# Nanobody substitutions against a CARD domain-containing protein

The target was a CARD domain-containing protein from Characiphysae, possibly just one domain of it. The site was a largely helical surface with exposed phenylalanines and leucines, bordered by charged residues.

Target sequence: MVSVLLLKYLEELGKKEMDKFKWFLGVTFVDKYRVELIQRVRLVDPIADDLKPLIGDEKYANIRSSRTSQDKMRVLYSFLSGGATIKEKFYESLLKNELYLVKDLAG

Starting nanobody (VHH): QVQLQESGGGLVQAGGSLRLSCAASGTIDSLSMTGWYRQAPGKEREFVAAISDVDNTLYADSVKGRFTISRDNAKNTVYLQMNSLKPEDTAVYYCAVIRFGFRRLTAEAYWGQGTQVTVSS

Here is the predicted structure of the unmutated complex.
């Protein structure tokens, strides 16, 4: 017997609130799974390519020049403190480049 | 399967404070937020505040600076501290958990039954 009242698709939340919540949840994912993403992301260079317009050439080169995927990710994360916009773009890039990993971590 | 129970509503004079609590049971995943909505008579339910399990917070403009959302992991409880209350804050306040699919194209919302907050002038 189900005792939980379950409802609500995107239309019940409203379009304006949907965009806000999508952004907030992407940012939350990136913050929550820092350790797992550092250890498990392999396609760091394509992700850096996506972020380049936001982080600029110097930070981009620092990511690309790092030796291991783990070190590249540590460098990438050092730049995420710059704000929620960079984190949202990073989440979008994770969906593009590491979809299976995002699915596995999100449950 | 999330069950939510609100408490802490009541009657308070303008300028006063109340603290709402939302106790949750059930499973919470990574693409979710817990927060508060409110609904005044004759109006649509509106967003108030939300908090993630890494303490990122989000506030409606109308409450920013006056309301503070927080959580206690040990009790699986989320709090809304409401300061400098105004008559326009009068509403039924609902606790909610909103879960998104990882592509953020679908969402599920779990609602509590609501708690009345009345701010007299």
């Amino acid at each position: 017997m189900v005792s939980v009242l379950l409802l609500k698709y995107l239309e019940e939340l409203g379009k304006k609130e949907m965009d806000k919540f999508k952004w907030f949840l992407g940012v939350t994912f990136v913050d929550k799974y820092r350790v797992e993403l550092i250890q498990r992301v392999r396609l760091v260079d394509p992700i850096a390519d996506d972020l380049k317009p936001l982080i600029g050439d110097e930070k981009y080169a620092n990511i690309r020049s790092s030796r291991t995927s783990q070190d590249k990710m540590r460098v990438l994360y050092s730049f995420l403190s710059g704000g929620a916009t960079i984190k949202e773009k990073f989440y979008e890039s994770l969906l593009k480049n590491e979809l299976y990993l995002v699915k596995d971590l999100a449950g | 399967q999330v069950q939510l129970q609100e408490s802490g509503g009541g009657l308070v004079q303008a300028g006063g404070s109340l603290r709402l609590s939302c106790a949750a049971s059930g499973t919470i995943d990574s693409l979710s937020m817990t927060g508060w909505y409110r609904q005044a008579p004759g109006k649509e339910r509106e967003f108030v505040a939300a908090i993630s399990d890494v303490d990122n917070t989000l506030y409606a403009d109308s409450v920013k600076g006056r309301f503070t959302i927080s959580r206690d992991n040990a009790k699986n409880t989320v709090y809304l501290q409401m300061n400098s209350l105004k008559p326009e804050d009068t509403a039924v306040y609902y606790c909610a958990v909103i879960r998104f699919g990882f592509r953020r194209l679908t969402a599920e919302a779990y609602w509590g039954q609501g708690t009345q907050v009345t701010v007299s002038s």

Nothing here was measured: the structures and effects on binding are a prediction model's presumably reasonable guesses. Numbering runs sequentially along each chain, without an antibody scheme.

In the starting model, the binder's Met33 and Leu58 lay against target Phe21 and Phe24. Binder Asp53 formed a salt bridge with target Lys32, and CDR3 reached toward the target's C-terminal end. Each mutant was compared with the best design up to that point, called the parent sequence.

## CDR2 and the flank of CDR3

Asparagine 56 to tyrosine in CDR2, with glycine 101 to arginine in CDR3, was favored by the calculation. Asn56 had touched target Phe24 and hydrogen-bonded to Asp31. Tyrosine kept both contacts, spread over target Trp23, Val27 and Thr28, and added a hydrogen bond to Lys87, while Arg101 only grazed the target's C-terminus. A ring with a polar tip plausibly suited this mixed patch, but the pose shifted and neither substitution was tested alone. Both were kept.

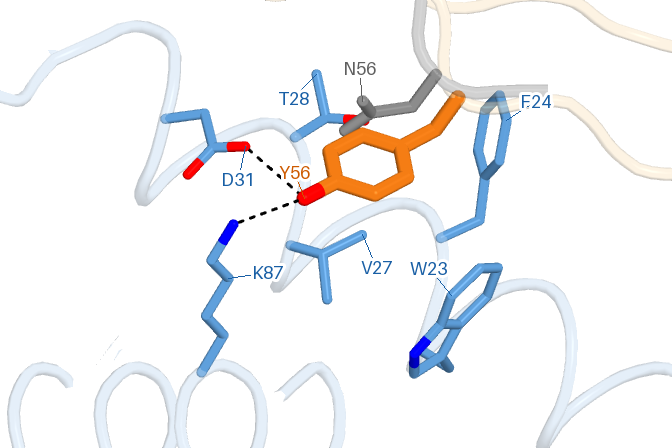
Asparagine 56 (old side chain, gray) to tyrosine (new, orange), with target residues including Trp23, Phe24, Asp31 and Lys87 in blue. The close-ups each come from a single predicted structure, whose polar contacts are dashed; the text goes by what most predictions agree on, which may be fewer bonds.

Leucine 105 to aspartate in CDR3 was predicted to be advantageous and was carried forward. Leucine had made no consistent contact, and aspartate only brushed target Val4 and Leu5. Removing an unused hydrophobic side chain may have helped, though such faint contacts explained little.

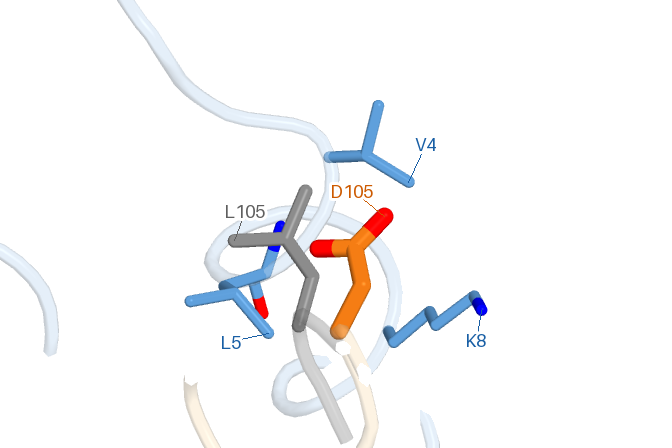
Leucine 105 to aspartate, with target Val4, Leu5 and Lys8.

A CDR3 mutant combining phenylalanine 102 to glycine, aspartate 105 to leucine, threonine 106 to serine and glutamate 108 to tyrosine was strongly disfavored. The model could not place it reliably. Phe102 had rested against target Leu25, Val102, Lys103 and Ala106, so glycine may have removed an anchor and loosened the loop, although the blame could not be divided.

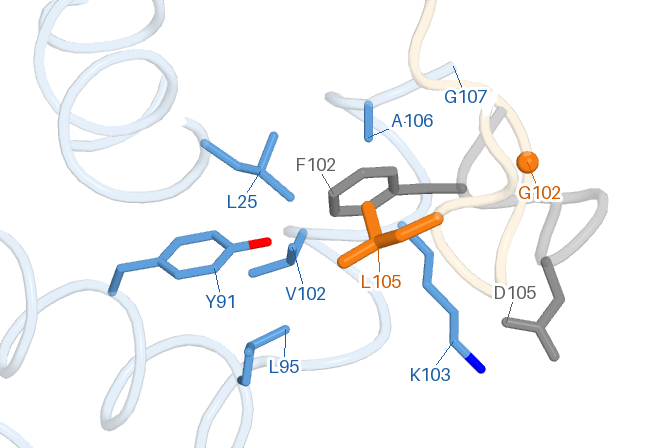
Phenylalanine 102 to glycine and aspartate 105 to leucine, with target Leu25, Val102, Lys103 and Ala106.

On its own, glutamate 108 to tyrosine was predicted to be severely damaging. Glutamate had no steady partner, and tyrosine scarcely reached target Leu10. The pose moved, bringing binder Phe100 onto target Met18 and Phe21 but separating binder Leu31 and Ser52 from target Thr28, and binder Leu58 from target Phe24. The cost seemed to lie in this rearrangement.

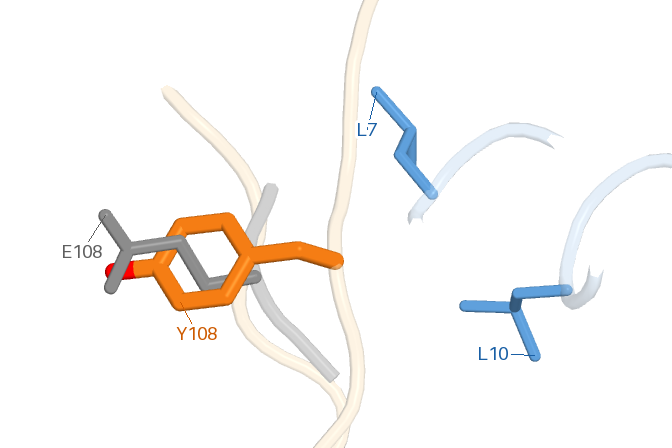
Glutamate 108 to tyrosine near target Leu7 and Leu10, with the old binder laid onto the new pose.

## Around the target's Phe21, Phe24 and Thr28

The calculation strongly disfavored a mutant spanning the three CDRs: leucine 31 to isoleucine, serine 52 to alanine, tyrosine 56 to phenylalanine and alanine 109 to glycine. No dependable pose emerged. These conservative-looking substitutions removed the hydroxyls of Ser52, which had hydrogen-bonded to target Thr28, and Tyr56, which had bonded to target Asp31 and Lys87. That loss was a plausible but unproven cause.

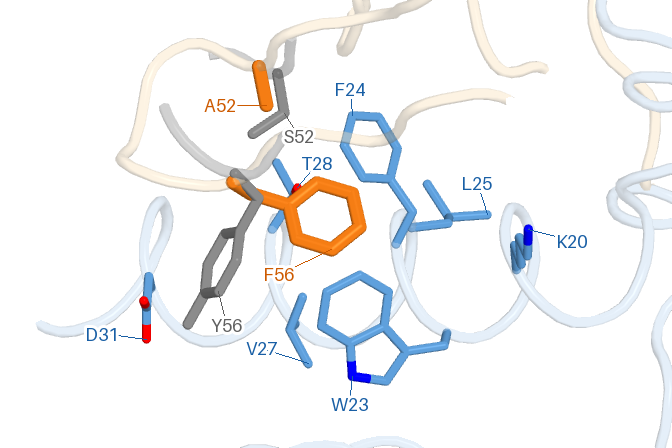
Tyrosine 56 to phenylalanine and serine 52 to alanine, laid onto the earlier pose beside target Phe24, Thr28 and Asp31.

Isoleucine 51 to threonine in CDR2, paired with isoleucine 98 to methionine in CDR3, was predicted to do heavy damage. Position 51 stayed at the fringe of target Phe24, position 98 traded target Leu13 for Phe21, and binder Tyr56 lost target Trp23. Ile51 may have supported CDR2 from within, but the pairing left that unresolved.

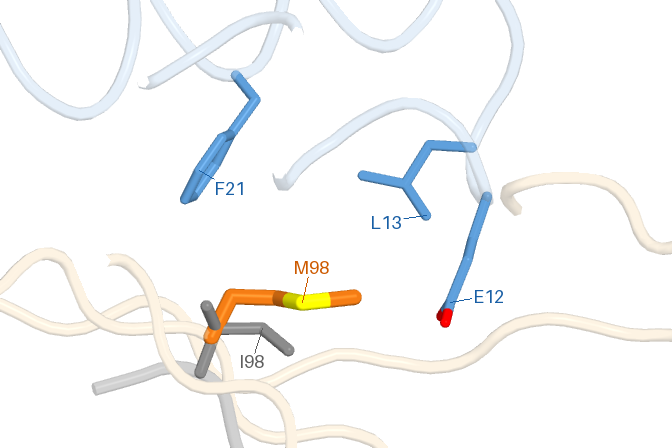
Isoleucine 98 to methionine, with target Glu12, Leu13 and Phe21.

Leucine 58 to glutamine in CDR2 was strongly disfavored. Leucine had nestled against target Lys20, Phe21 and Phe24, whereas glutamine exchanged Phe21 for Trp23. As the pose shifted, the binder's framework lost both Phe47's contact with target Phe21 and Asp61's salt bridge to target Lys20. A polar amide was probably a poor match for this aromatic patch.

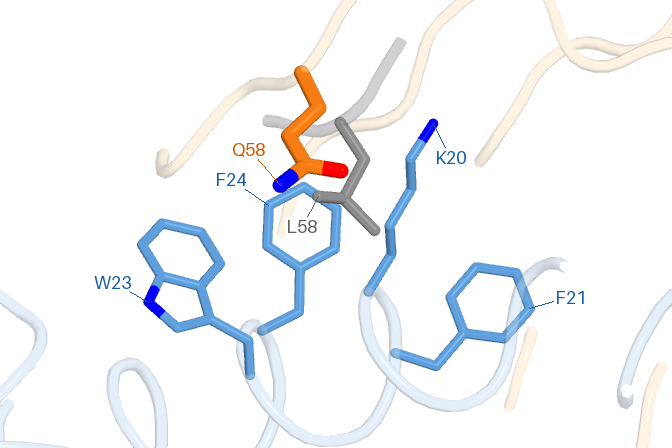
Leucine 58 to glutamine, with target Lys20, Phe21, Trp23 and Phe24.

## CDR3 and the ends of the target chain

Phenylalanine 102 to leucine in CDR3 was favored and entered the parent sequence. Leucine kept the packing and backbone hydrogen bond with target Ala106, while giving up target Leu25, Val102, Lys103 and Gly107. Binder Arg103 also lost its backbone bond to Gly107, but binder Leu31 now reached Ala106. Perhaps the smaller hydrophobic side chain let CDR1 settle closer, making fit more valuable than breadth of contact.

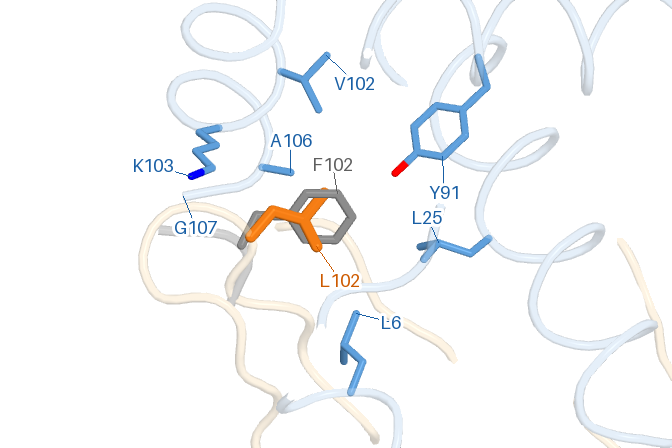
Phenylalanine 102 to leucine, with target Leu25, Val102, Lys103 and Ala106.

Severe damage was predicted for leucine 31 to valine and methionine 33 to tyrosine in CDR1, combined with arginine 103 to tyrosine and aspartate 105 to methionine in CDR3. The shorter Val31 no longer reached target Leu25, Tyr33 or Ala106, while the new tyrosine at 33 kept methionine's partners. Position 103 lost its salt bridge to target Asp104, position 105 moved from target Ser3 and Leu5 to Leu6, and binder Leu102 lost its backbone bond. Any of these could have contributed.

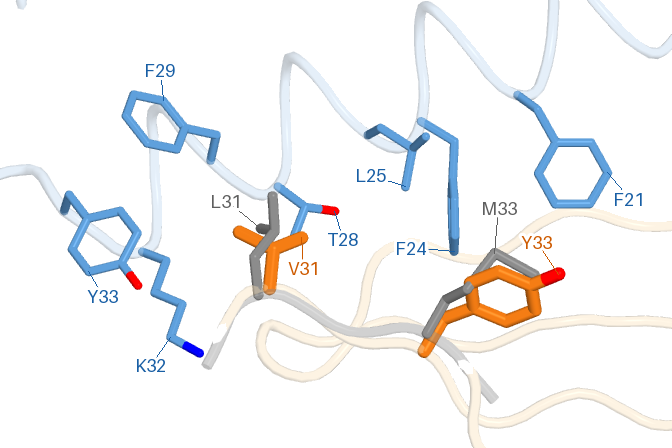
Leucine 31 to valine and methionine 33 to tyrosine, with target Phe21, Phe24, Leu25 and Phe29.

Glutamate 108 to tyrosine, now on the parent sequence containing Leu102, was disfavored. Glutamate had skimmed target Tyr9, and tyrosine lay against target Glu12 instead. That contact did not explain the penalty, but the ring had now fared poorly in two backgrounds.

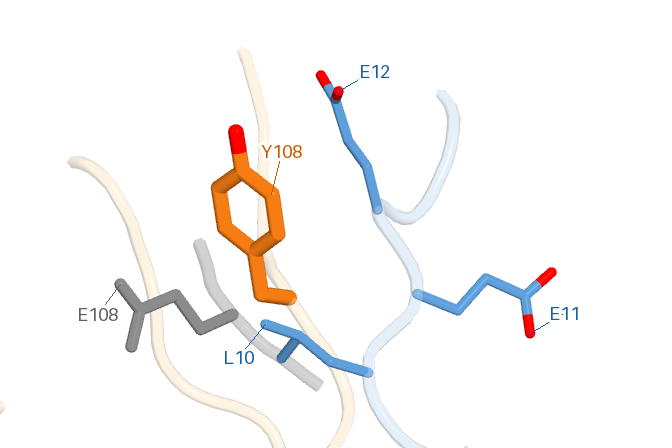
Glutamate 108 to tyrosine near target Leu10, Glu11 and Glu12, with the old binder laid onto the new pose.

Arginine 104 to tyrosine in CDR3 was predicted to be tolerated, with essentially no change, and was not adopted. Both residues only grazed target Gly107, and tyrosine also brushed Leu5. So peripheral a side chain presumably had little to gain or lose.

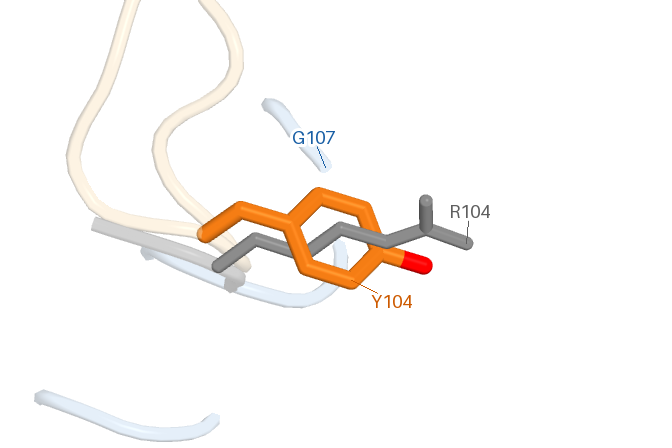
Arginine 104 to tyrosine, with target Gly107.

## CDR2 and CDR3 across the helical face

Isoleucine 51 to aspartate, serine 52 to arginine, leucine 58 to isoleucine and leucine 102 to phenylalanine were together strongly disfavored, and the binder's placement became uncertain. Arginine may have been too bulky where serine had fitted against target Phe24 and Thr28, and aspartate put a charge at a formerly hydrophobic position. The mutant also reversed the favored substitution at 102.

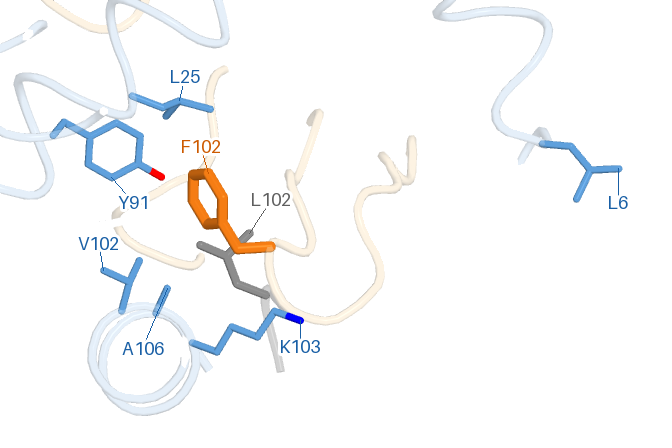
Leucine 102 to phenylalanine, with target Leu25, Tyr91, Val102 and Ala106.

A mutant with isoleucine 51 to alanine, valine 54 to threonine, leucine 58 to isoleucine and arginine 103 to tryptophan was predicted to be highly damaging. It gave no trustworthy pose to inspect. Val54 had touched target Thr28, Asp31 and Lys32, and Arg103 had made a salt bridge to target Asp104 that tryptophan could not reproduce. This mutant and the previous one both altered positions 51 and 58, which cast suspicion on them without isolating either.

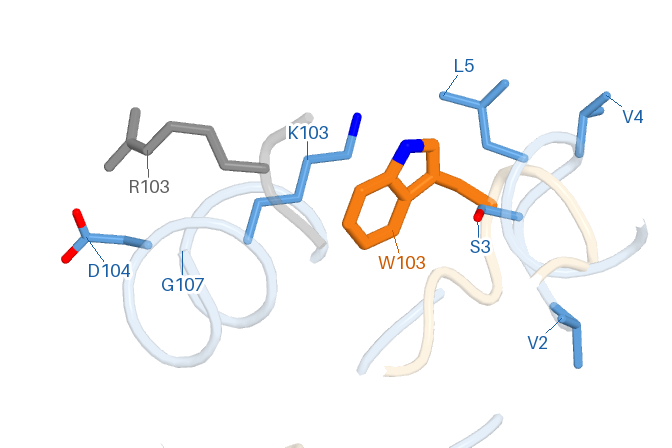
Arginine 103 to tryptophan, laid onto the earlier pose beside target Lys103, Asp104 and Gly107.

The calculation disfavored the combination of methionine 33 to phenylalanine, valine 54 to tyrosine, leucine 102 to valine and threonine 106 to isoleucine. Phe33 kept methionine's partners, Ile106 settled on target Val4 and Leu6, and CDR3 gained backbone hydrogen bonds. However, position 54 lost target Thr28, binder Ser52 lost its hydrogen bond there, and binder Asp53 stopped packing against target Lys32. The disturbance in CDR2 may have outweighed the additions in CDR3.

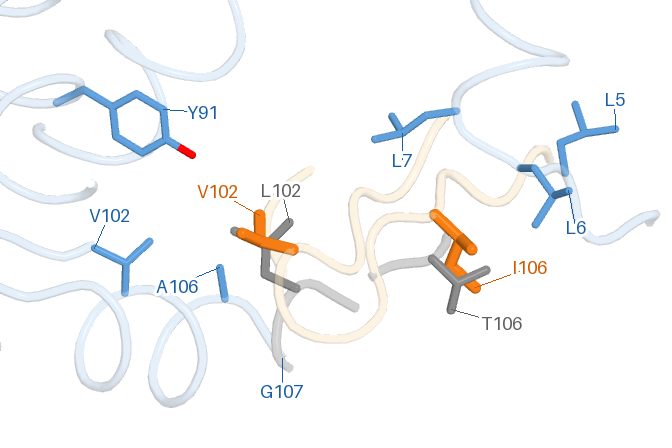
Leucine 102 to valine and threonine 106 to isoleucine, with target Leu5, Leu6, Ala106 and Gly107.

## The hydrophobic center and its rim

Serine 30 to glycine and methionine 33 to tryptophan in CDR1, with aspartate 55 to glycine in CDR2 and arginine 104 to tyrosine, were predicted to be advantageous, and all were kept. Tryptophan retained target Phe21 and Phe24 and extended to Leu10, which binder Phe100 now touched too. The other substituted positions made little or no contact. Better filling by the large indole was the likeliest reading, though only Tyr104 had been tested alone, with a neutral result.

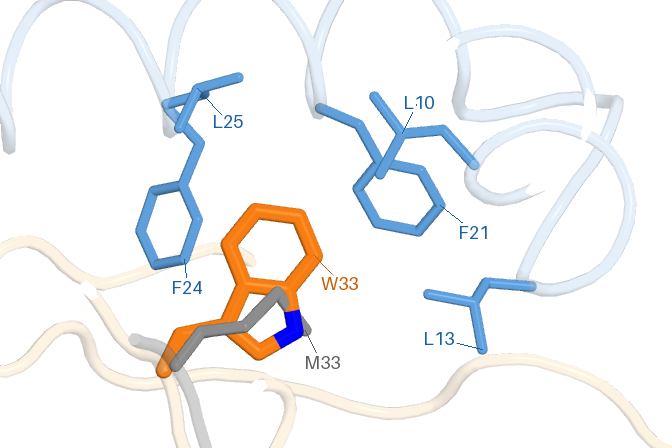
Methionine 33 to tryptophan, with target Leu10, Leu13, Phe21, Phe24 and Leu25.

Leucine 102 to asparagine was strongly disfavored by the calculation. The packing and backbone bond at target Ala106 gave way to glancing contacts with target Leu25 and Tyr91. In the shifted pose, binder Leu31 lost target Ala106 and binder Trp33 lost target Leu10. Since asparagine is close to leucine in size, the position appeared to need hydrophobic character.

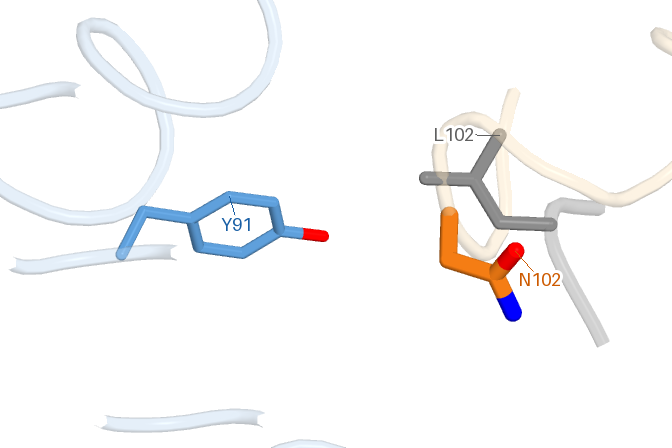
Leucine 102 to asparagine near target Tyr91, with the old binder laid onto the new pose.

Serine 32 to isoleucine and tryptophan 33 to methionine in CDR1, plus arginine 99 to serine and aspartate 105 to glycine in CDR3, were predicted to be damaging. Positions 32 and 99 had no steady partners before or after, and methionine fell short of target Leu10. In the parent sequence, Asp105 had come to hydrogen-bond with target Ser3 and the backbones of Leu5 and Leu6, whereas glycine kept only the Leu6 bond. Either loss could have mattered.

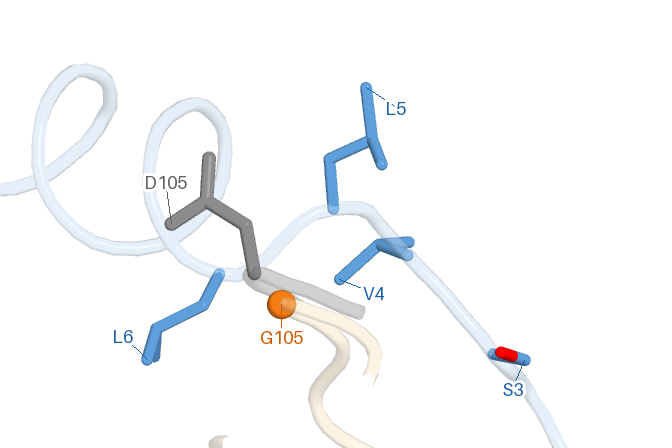
Aspartate 105 to glycine, with target Ser3, Val4, Leu5 and Leu6.

Aspartate 53 to tyrosine with leucine 58 to tryptophan, both in CDR2, was heavily disfavored and could not be positioned with confidence. Tyrosine removed the charge that had paired with target Lys32, and tryptophan may have overfilled leucine's place beside target Lys20, Phe21 and Phe24. Neither was kept.

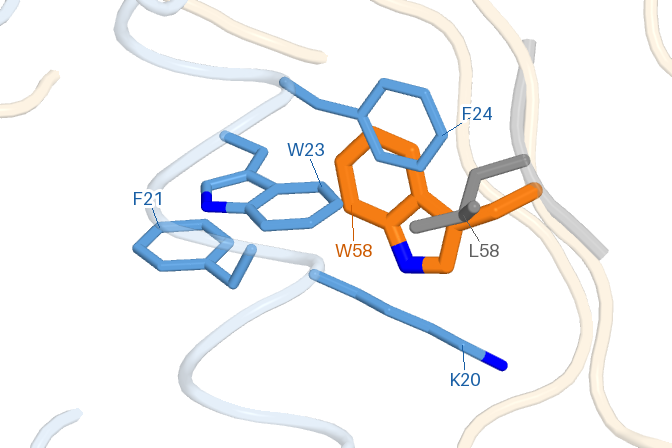
Leucine 58 to tryptophan, with target Lys20, Phe21, Trp23 and Phe24.

## The interface as a whole

The best design overall was: QVQLQESGGGLVQAGGSLRLSCAASGTIDGLSWTGWYRQAPGKEREFVAAISDVGYTLYADSVKGRFTISRDNAKNTVYLQMNSLKPEDTAVYYCAVIRFRLRYDTAEAYWGQGTQVTVSS

It differed from the start by Gly30, Trp33, Gly55, Tyr56, Arg101, Leu102, Tyr104 and Asp105. The calculation strongly favored it over the starting nanobody and modelled its interface with confidence.

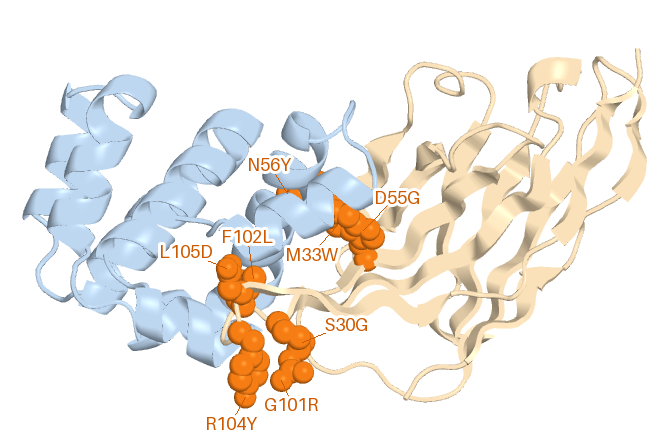
The final complex, with the target pale blue, the binder pale orange and side chains that differ from the start as orange spheres.

The predictions favored hydrophobic cover for the target's Leu10, Phe21, Phe24 and Leu25, supplied by binder Leu31, Trp33, Leu58 and Phe100, with a medium-sized hydrophobic residue at 102 against target Ala106. Single substitutions gave the clearest support to the leucines at 58 and 102.

Around that center, the favored designs had matched polar groups: a small hydroxyl at 52 for target Thr28, tyrosine at 56 for Asp31 and Lys87, and aspartate at 105 for the target's N-terminal segment. Binder Asp53, Asp61 and Arg103 supplied opposite charges for target Lys32, Lys20 and Asp104, respectively.

The predictions argued against polar amides at binder positions 58 and 102, and against tyrosine at 108. Less certainly, because the evidence came from combined substitutions, they also argued against replacing Ile51, removing the CDR2 hydroxyls or trading salt bridges for aromatic bulk.